# Redesigning a minibinder against a TetR-type protein

The target is an HTH tetR-type domain-containing protein from Lactobacillaceae.

Target sequence: MTTDLRVIKTRETIKRGFLACIDRQYFSKLTIAELTHEMQINKSTFYTYYEDKYDLRSKLIASALQSFSNSIDISYLKLTPSEIKNYEQKLPTALLPLFKQRATFMTLWSPKLESNVFEQMEKIFVEKFLAALATTPPAESNVHYQELQARLFAASAMQVIKWWFEISPTTPVTEVARIIAACLTSGTYVAFNSPTRHHNP

Starting binder sequence: SPPDPNETPPERERRERLEKIAQQLLFLIAFLQMQIGMVLAQGTGSPAARERLRALQEKLAEAQRVRAEVMAELS

This is the structural model for those sequences.
Amino acid sequence: MTTDLRVIKTRETIKRGFLACIDRQYFSKLTIAELTHEMQINKSTFYTYYEDKYDLRSKLIASALQSFSNSIDISYLKLTPSEIKNYEQKLPTALLPLFKQRATFMTLWSPKLESNVFEQMEKIFVEKFLAALATTPPAESNVHYQELQARLFAASAMQVIKWWFEISPTTPVTEVARIIAACLTSGTYVAFNSPTRHHNP
Amino acid sequence: SPPDPNETPPERERRERLEKIAQQLLFLIAFLQMQIGMVLAQGTGSPAARERLRALQEKLAEAQRVRAEVMAELS
């Protein structure tokens, strides 16, 4: 599939300009004139790509959510450990690629975007986790507890990621991964039942 | 740990690939440990529950071994 390189570069210019505007101003108060001035394009160029600022916001959010969904694709949980080791190119999940996009996500989480991107990311996480559980049948009596567990894990993992991006971006990705994995297996049990165990800052 | 400042581009690509694999195995290990906990909490009175526990424990042991190998390659 071939896409004109000029189109790709123009779309990236529009994305960066939009995010820069959101860093400074609420979405509802932005005009096309302000957006196109930031982007250094004329209005006719903008309208070639987007119907209006709402269309732009919608498409940028959809693209970011797709990128996030790809970063936390946990379909590899169905594979054997040997398969994971020998063919990682099919398994595009890693915290480091997500971290490289942190500035974009921090802007998208801002109240100034006037959207609910963080909540939508949590929902994607829940859906992925529940799909992974479905490949290992649960006991019949705890379907509702599996949903609760997925929600608690997703909330915890997303808060670790948000803390990592906003508060402690120097924390190594390996430590972040360990913290998130701990939320899955020993979060509430270890946190409440380990007399002196704390995650050291 | 920080990467070697004299790392070549092929060496960086290999290290990043191994780190991705190690991270994926970390999450698989955690996921298997959680599933084992769920099976144990529900009881292993049925042959089906015991077989499920055995299969999960077997996969967990393999995942831990493979991750240890990957981590050794990174050190």

All structures and changes in binding described here are a model's predictions, not laboratory measurements.

## Round 1

The binder takes two swaps, Q to R at position 24 and R to Q at position 52. They are expected to hurt badly relative to the parent, the best design so far, which here is the starting binder.

The parent's Q24 rests against target Y76, I84 and L91, and its R52 against target T136. The variant has no reliable placement. A charged arginine may suit that largely hydrophobic patch poorly.

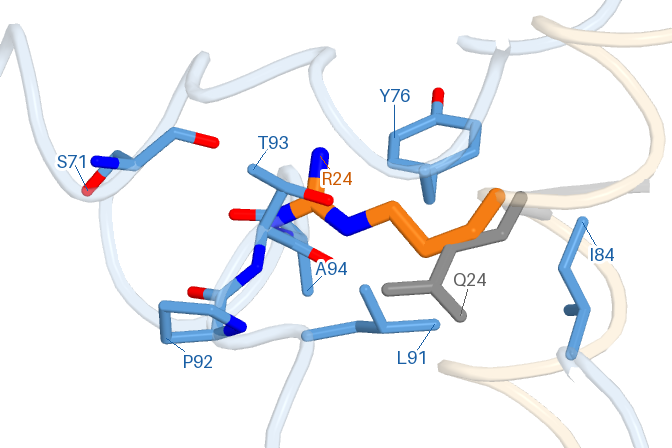
Q to R at position 24, overlaid on the parent's pose, with the old side chain gray, the new one orange, and target residues including Y76, I84 and L91 blue. In every panel, a dashed line is a polar contact in that particular model; the text follows the consensus of the predictions, so the two can differ.

## Round 2

With L to H at position 26 and E to L at position 62, the binder is much less likely to bind, by the model.

Binder L26 lies against target R178 and A181, and binder E62 against target P81. No dependable complex emerges after the swaps. Histidine is more polar than leucine, but either change could be responsible.

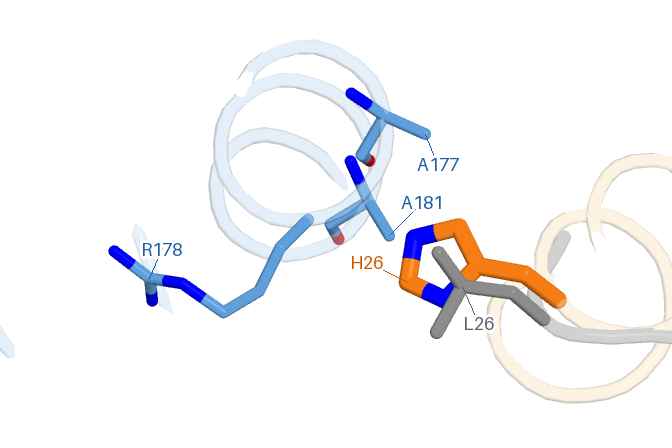
L to H at position 26, overlaid on the parent's pose near target A177, R178 and A181.

## Round 3

R to Y at position 17 comes with Q to V at position 24, and the predicted harm is large.

Binder R17 only grazes target E88, whereas binder Q24 is well engaged. The variant's position is uncertain; short, branched valine may fail to reach across target Y76, I84 and L91.

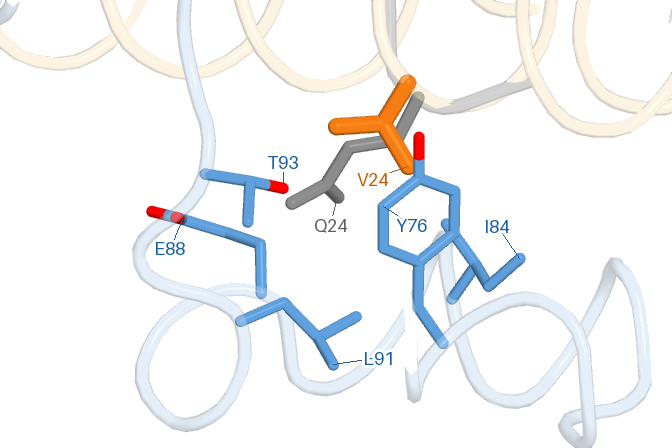
Q to V at position 24, overlaid on the parent's pose near target Y76, I84 and L91.

## Round 4

The swaps are L to I at position 28 and V to I at position 70. The model makes binding far less likely.

Binder L28 meets target L77, P81 and I84, and binder V70 meets target K85. Both sites stay hydrophobic, yet the model cannot place the variant reliably. Isoleucine branches closer to the backbone than leucine and is larger than valine, so shape may matter.

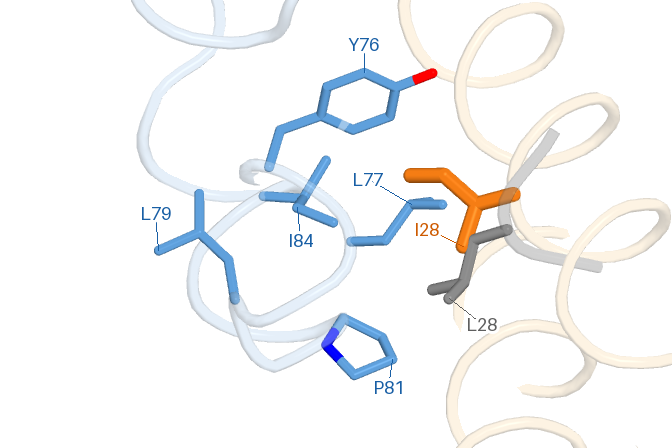
L to I at position 28, beside target L77, P81 and I84.

## Round 5

Combining K to R at position 59 with E to S at position 62 is expected to hurt severely.

In the parent's second helix, both residues touch target P81, and K59 hydrogen-bonds to the backbone of target L79. The variant finds no convincing fit. Arginine keeps the charge but may alter the bond's geometry, while serine offers less packing surface than glutamate.

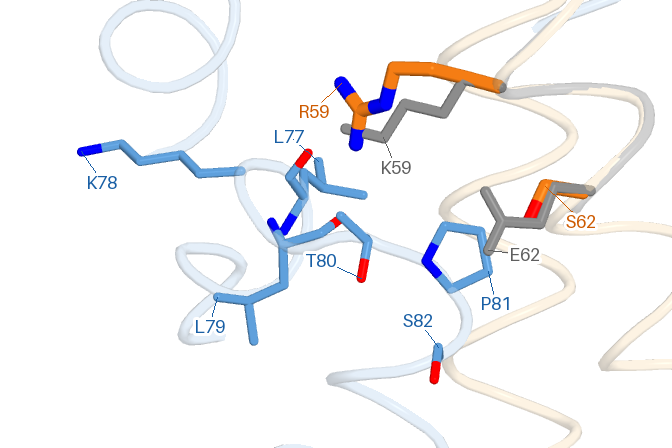
K to R at position 59 and E to S at position 62, overlaid on the parent's pose near target L79 and P81.

## Round 6

I to L at position 21 and V to L at position 66 leave the binder far less likely to bind, by the model.

Binder I21 and V66 approach target K85 from different helices, with V66 also touching target P81. The variant's docking is unresolved, and the old contacts do not explain so large a response to mild swaps.

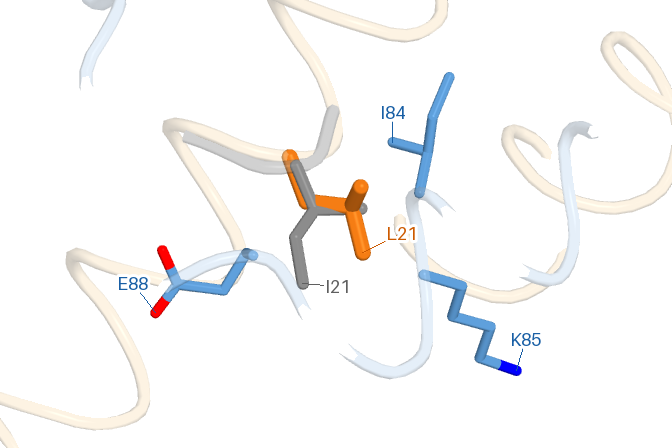
I to L at position 21, overlaid on the parent's pose near target I84, K85 and E88.

## Round 7

This round pairs R to Y at position 17 with Q to Y at position 24. A steep drop in the likelihood of binding is predicted.

No trustworthy complex replaces the parent's. A rigid ring may be too bulky where binder Q24 meets target Y76, I84 and L91, although the swap at position 17, shared with round 3, could explain both results.

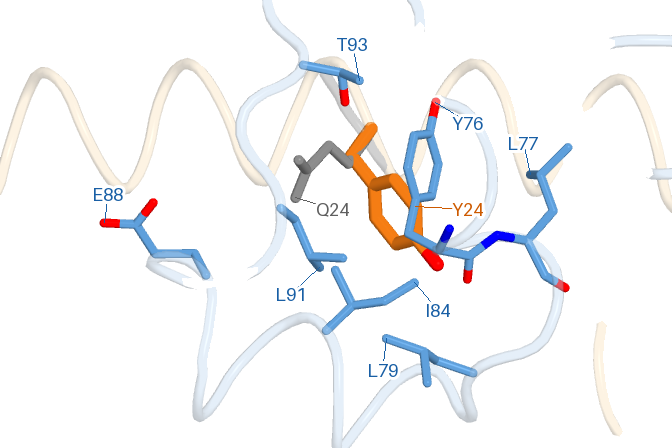
Q to Y at position 24, overlaid on the parent's pose near target Y76, I84 and L91.

## Round 8

Next come L to M at position 26 and E to H at position 62, which are expected to hurt greatly.

Methionine could in principle preserve binder L26's packing against target R178 and A181, but the variant cannot be positioned with confidence. Replacing the binder's glutamate beside target P81 may matter as much.

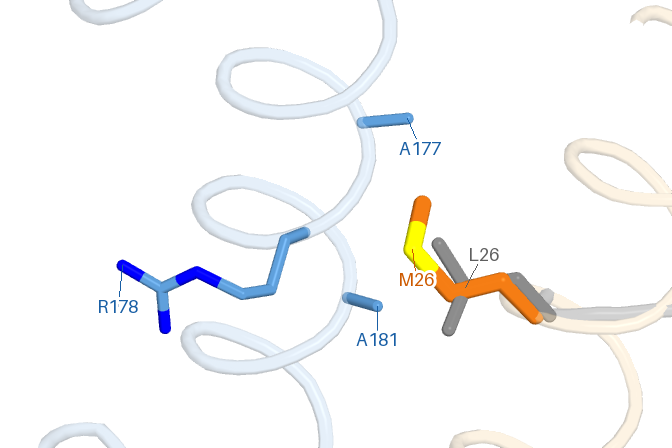
L to M at position 26, overlaid on the parent's pose near target A177, R178 and A181.

## Round 9

With Q to M at position 24 and F to Y at position 31, the binder is much more likely to bind, by the model.

Binder M24 keeps glutamine's contacts with target Y76, I84 and L91 and adds P92. Being flexible, unbranched and nonpolar, it plausibly fits this patch better than the other residues tried. Binder Y31 retains the ring's packing with target L77, F129 and L133, and its contact with target A132 becomes a backbone hydrogen bond, presumably through the new hydroxyl.

Elsewhere, binder R17 gains a hydrogen bond to the backbone of target Y87, while binder Q33 leaves target T185. Neither swap can be credited alone. Both carry forward in the new parent.

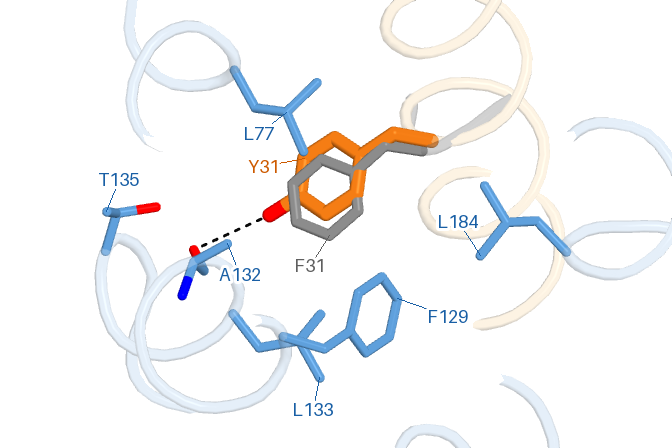
F to Y at position 31, beside target L77, F129, A132 and L133.

## Round 10

R to K at position 17 and A to S at position 30 are together expected to hurt considerably.

Binder R17 bonds to target Y87's backbone and touches L91, while binder A30 meets target A181 and L184. Neither replacement holds a lasting contact. The binder shifts, separating its Q23 and F27 from target A177 and its L26 from target A181. Lysine may lack the reach and bonding geometry of arginine.

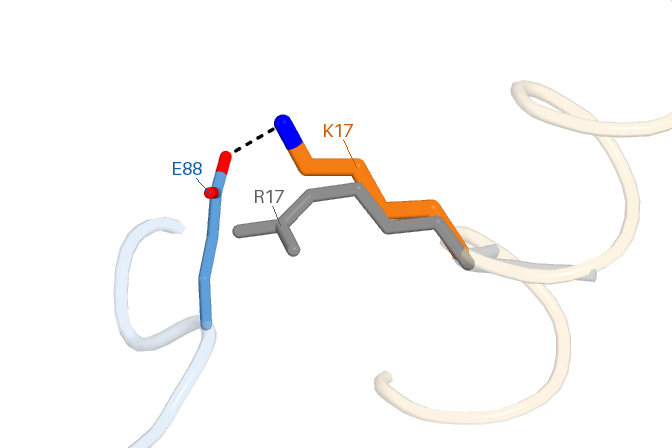
R to K at position 17 near target E88, with the parent overlaid on the new pose.

## Round 11

The binder receives Y to E at position 31 and M to P at position 34. By the model, its chances of binding fall sharply.

The parent's Y31 and M34 share target F129, with M34 also reaching target Q149 and L184. The variant has no credible placement. Glutamate probably sits poorly among hydrophobic neighbors, and proline tends to break helices.

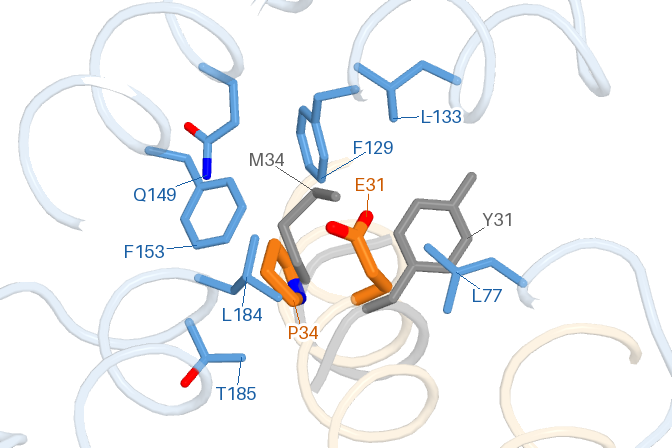
Y to E at position 31 and M to P at position 34, overlaid on the parent's pose near target L77, F129 and Q149.

## Round 12

A large setback is predicted for L to F at position 26 together with E to P at position 62.

This parent's L26 touches target A177 and A181, and its E62 touches target P81. The variant's arrangement is uncertain. Phenylalanine may crowd the target's helix, and proline may distort the binder's second helix.

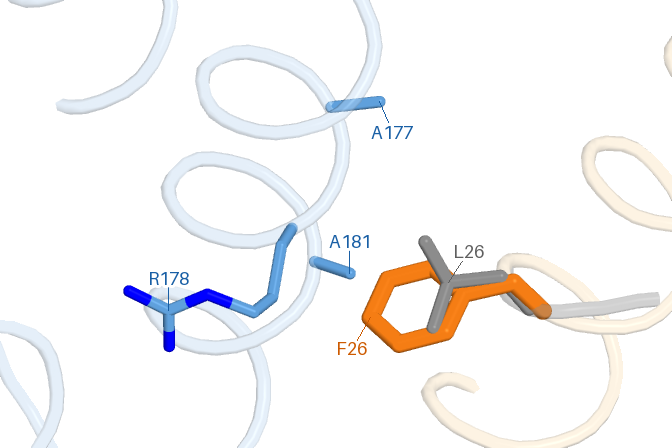
L to F at position 26, overlaid on the parent's pose near target A177, R178 and A181.

## Round 13

Y to W at position 31, paired with R to M at position 52, makes binding much less likely, by the model.

Binder R52 only brushes target T136, so suspicion falls on position 31, though no reliable complex is available to inspect. Tryptophan may be too large between target L77, F129 and L133, and it lacks tyrosine's hydroxyl for bonding to target A132.

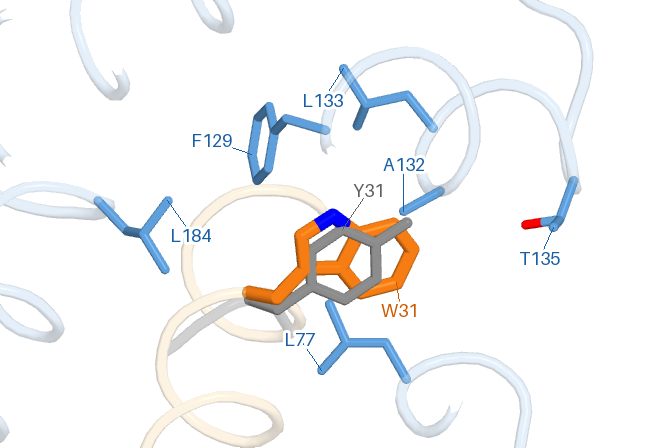
Y to W at position 31, overlaid on the parent's pose near target L77, F129, A132 and L133.

## Round 14

Here the swaps are M to I at position 24 and F to N at position 27. They are expected to do major harm.

The model finds no secure fit. Isoleucine, branched like valine, may not reproduce binder M24's reach to target P92. Small, polar asparagine probably cannot replace binder F27's ring against target A177, I180 and A181.

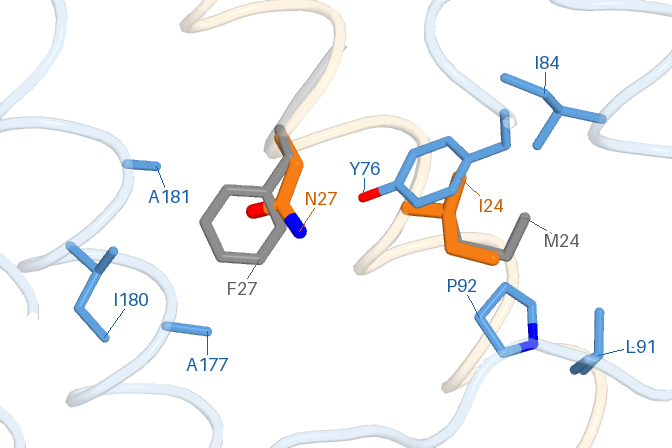
M to I at position 24 and F to N at position 27, overlaid on the parent's pose near target Y76, P92, I180 and A181.

## Round 15

After R to Q at position 17 and L to W at position 25, the binder is far less likely to bind, by the model.

Its placement becomes unreliable. Glutamine may be too short for binder R17's bond to target Y87, and tryptophan too bulky where binder L25 meets target P81 and I84.

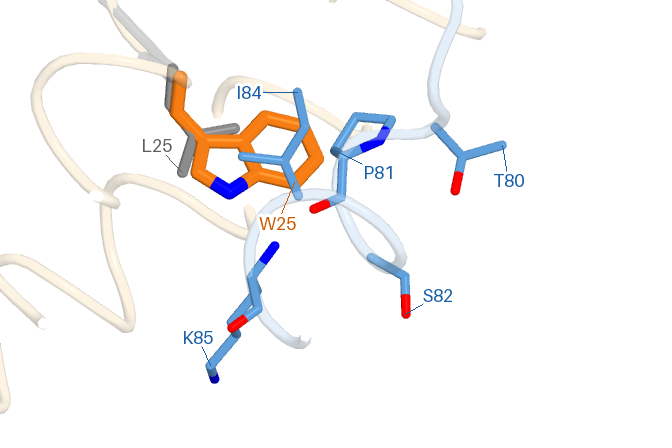
L to W at position 25, overlaid on the parent's pose near target P81, I84 and K85.

## Round 16

L to F at position 26 now accompanies E to I at position 62, and the pair is expected to hurt substantially.

The parent's contacts with target A177, A181 and P81 give way to an uncertain complex. Round 12's proline is therefore not needed for such a loss, but both rounds also remove binder E62, so phenylalanine cannot be singled out.

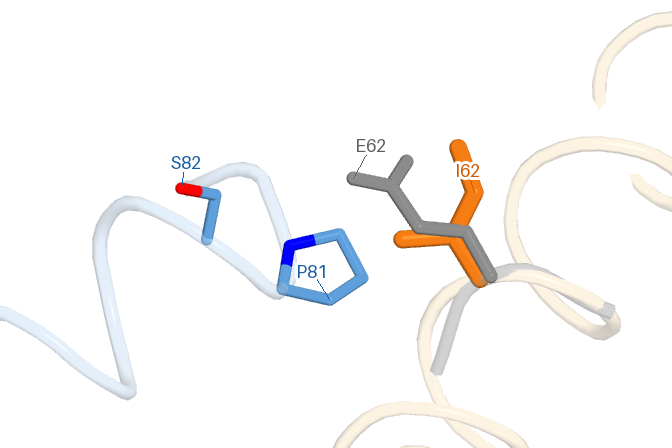
E to I at position 62, overlaid on the parent's pose near target P81 and S82.

## Round 17

With R to P at position 52 and E to D at position 69, the binder is less likely to bind, by the model.

Binder P52 loses arginine's marginal contact with target T136. Binder E69's salt bridge to target K85 dwindles to a faint touch, probably because aspartate is one carbon shorter. Proline may also strain the helix. Binder Q33 regains target T185, but the parent stays.

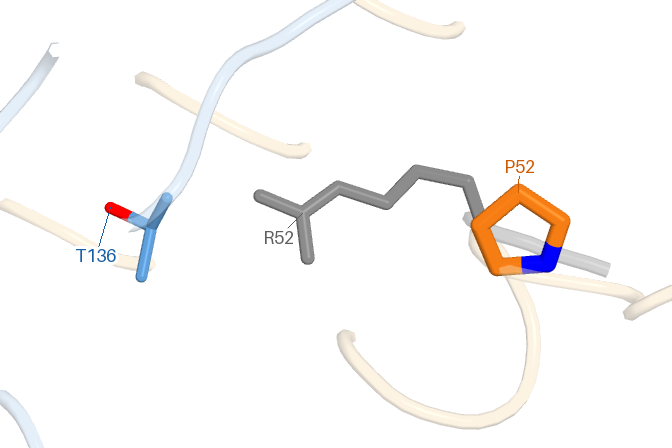
R to P at position 52, near target T136.

## Round 18

K to L at position 20 and A to H at position 30 are expected to help.

Binder L20 keeps lysine's contact with target L91 and adds T93, plausibly a better match for a nonpolar side chain. Binder H30 keeps target A181 and L184, extends to A182 and T185, and hydrogen-bonds to T185. Its ring seems to supply reach that alanine and serine lack.

Binder F27 trades target A177 and I180 for L77, F153 and L184, while binder L26 leaves target A181. Both swaps are kept, their separate contributions unknown.

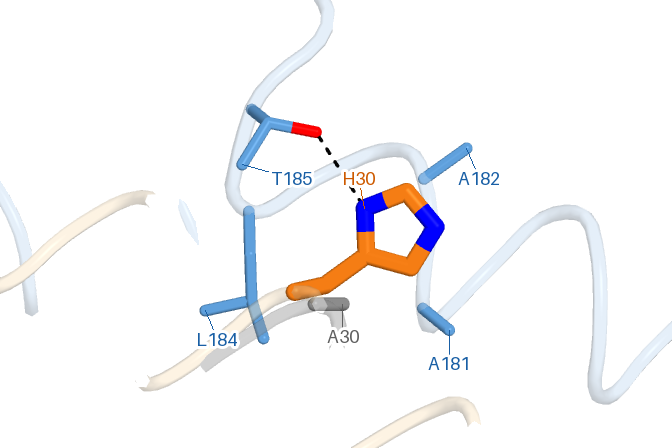
A to H at position 30, beside target A181, A182, L184 and T185.

## What the predictions favor

The best design overall combines the swaps of rounds 9 and 18. Its modelled interface is confident, and it is predicted to be far more likely to bind than the starting binder.

Final binder sequence: SPPDPNETPPERERRERLELIAQMLLFLIHYLQMQIGMVLAQGTGSPAARERLRALQEKLAEAQRVRAEVMAELS

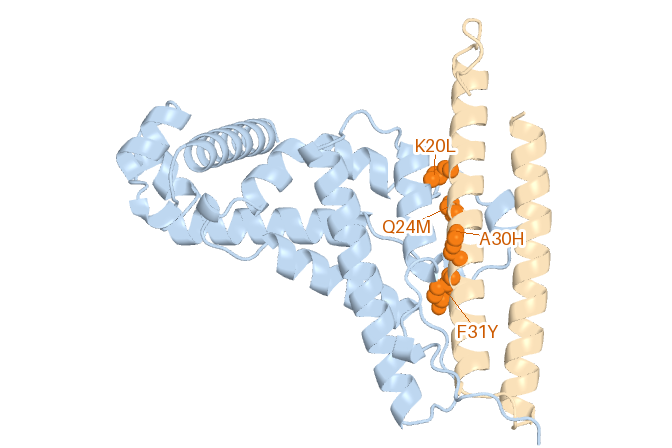
The whole final complex, with the target pale blue, the binder pale orange and the side chains that differ from the start as orange spheres.

The predictions favor a hydrophobic face on the binder's first helix: leucine at 20 against target L91 and T93, flexible methionine at 24 against target Y76, I84, L91 and P92, leucines at 25 and 28, phenylalanine at 27 and methionine at 34. Side chains that both pack and hydrogen-bond complete this face, with arginine at 17 reaching target Y87, histidine at 30 reaching target T185, and tyrosine at 31 reaching target A132.

On the second helix, they favor keeping lysine at 59 for the backbone of target L77 and L79, and glutamates at 69 and 73 for target K85. Binder L26 and E62 are also best retained.

Because every swap came in a pair, the cautions are inferences: avoid charged, branched or aromatic residues at 24, tryptophan at 25 or 31, shorter side chains at 17 or 69, and proline within either helix.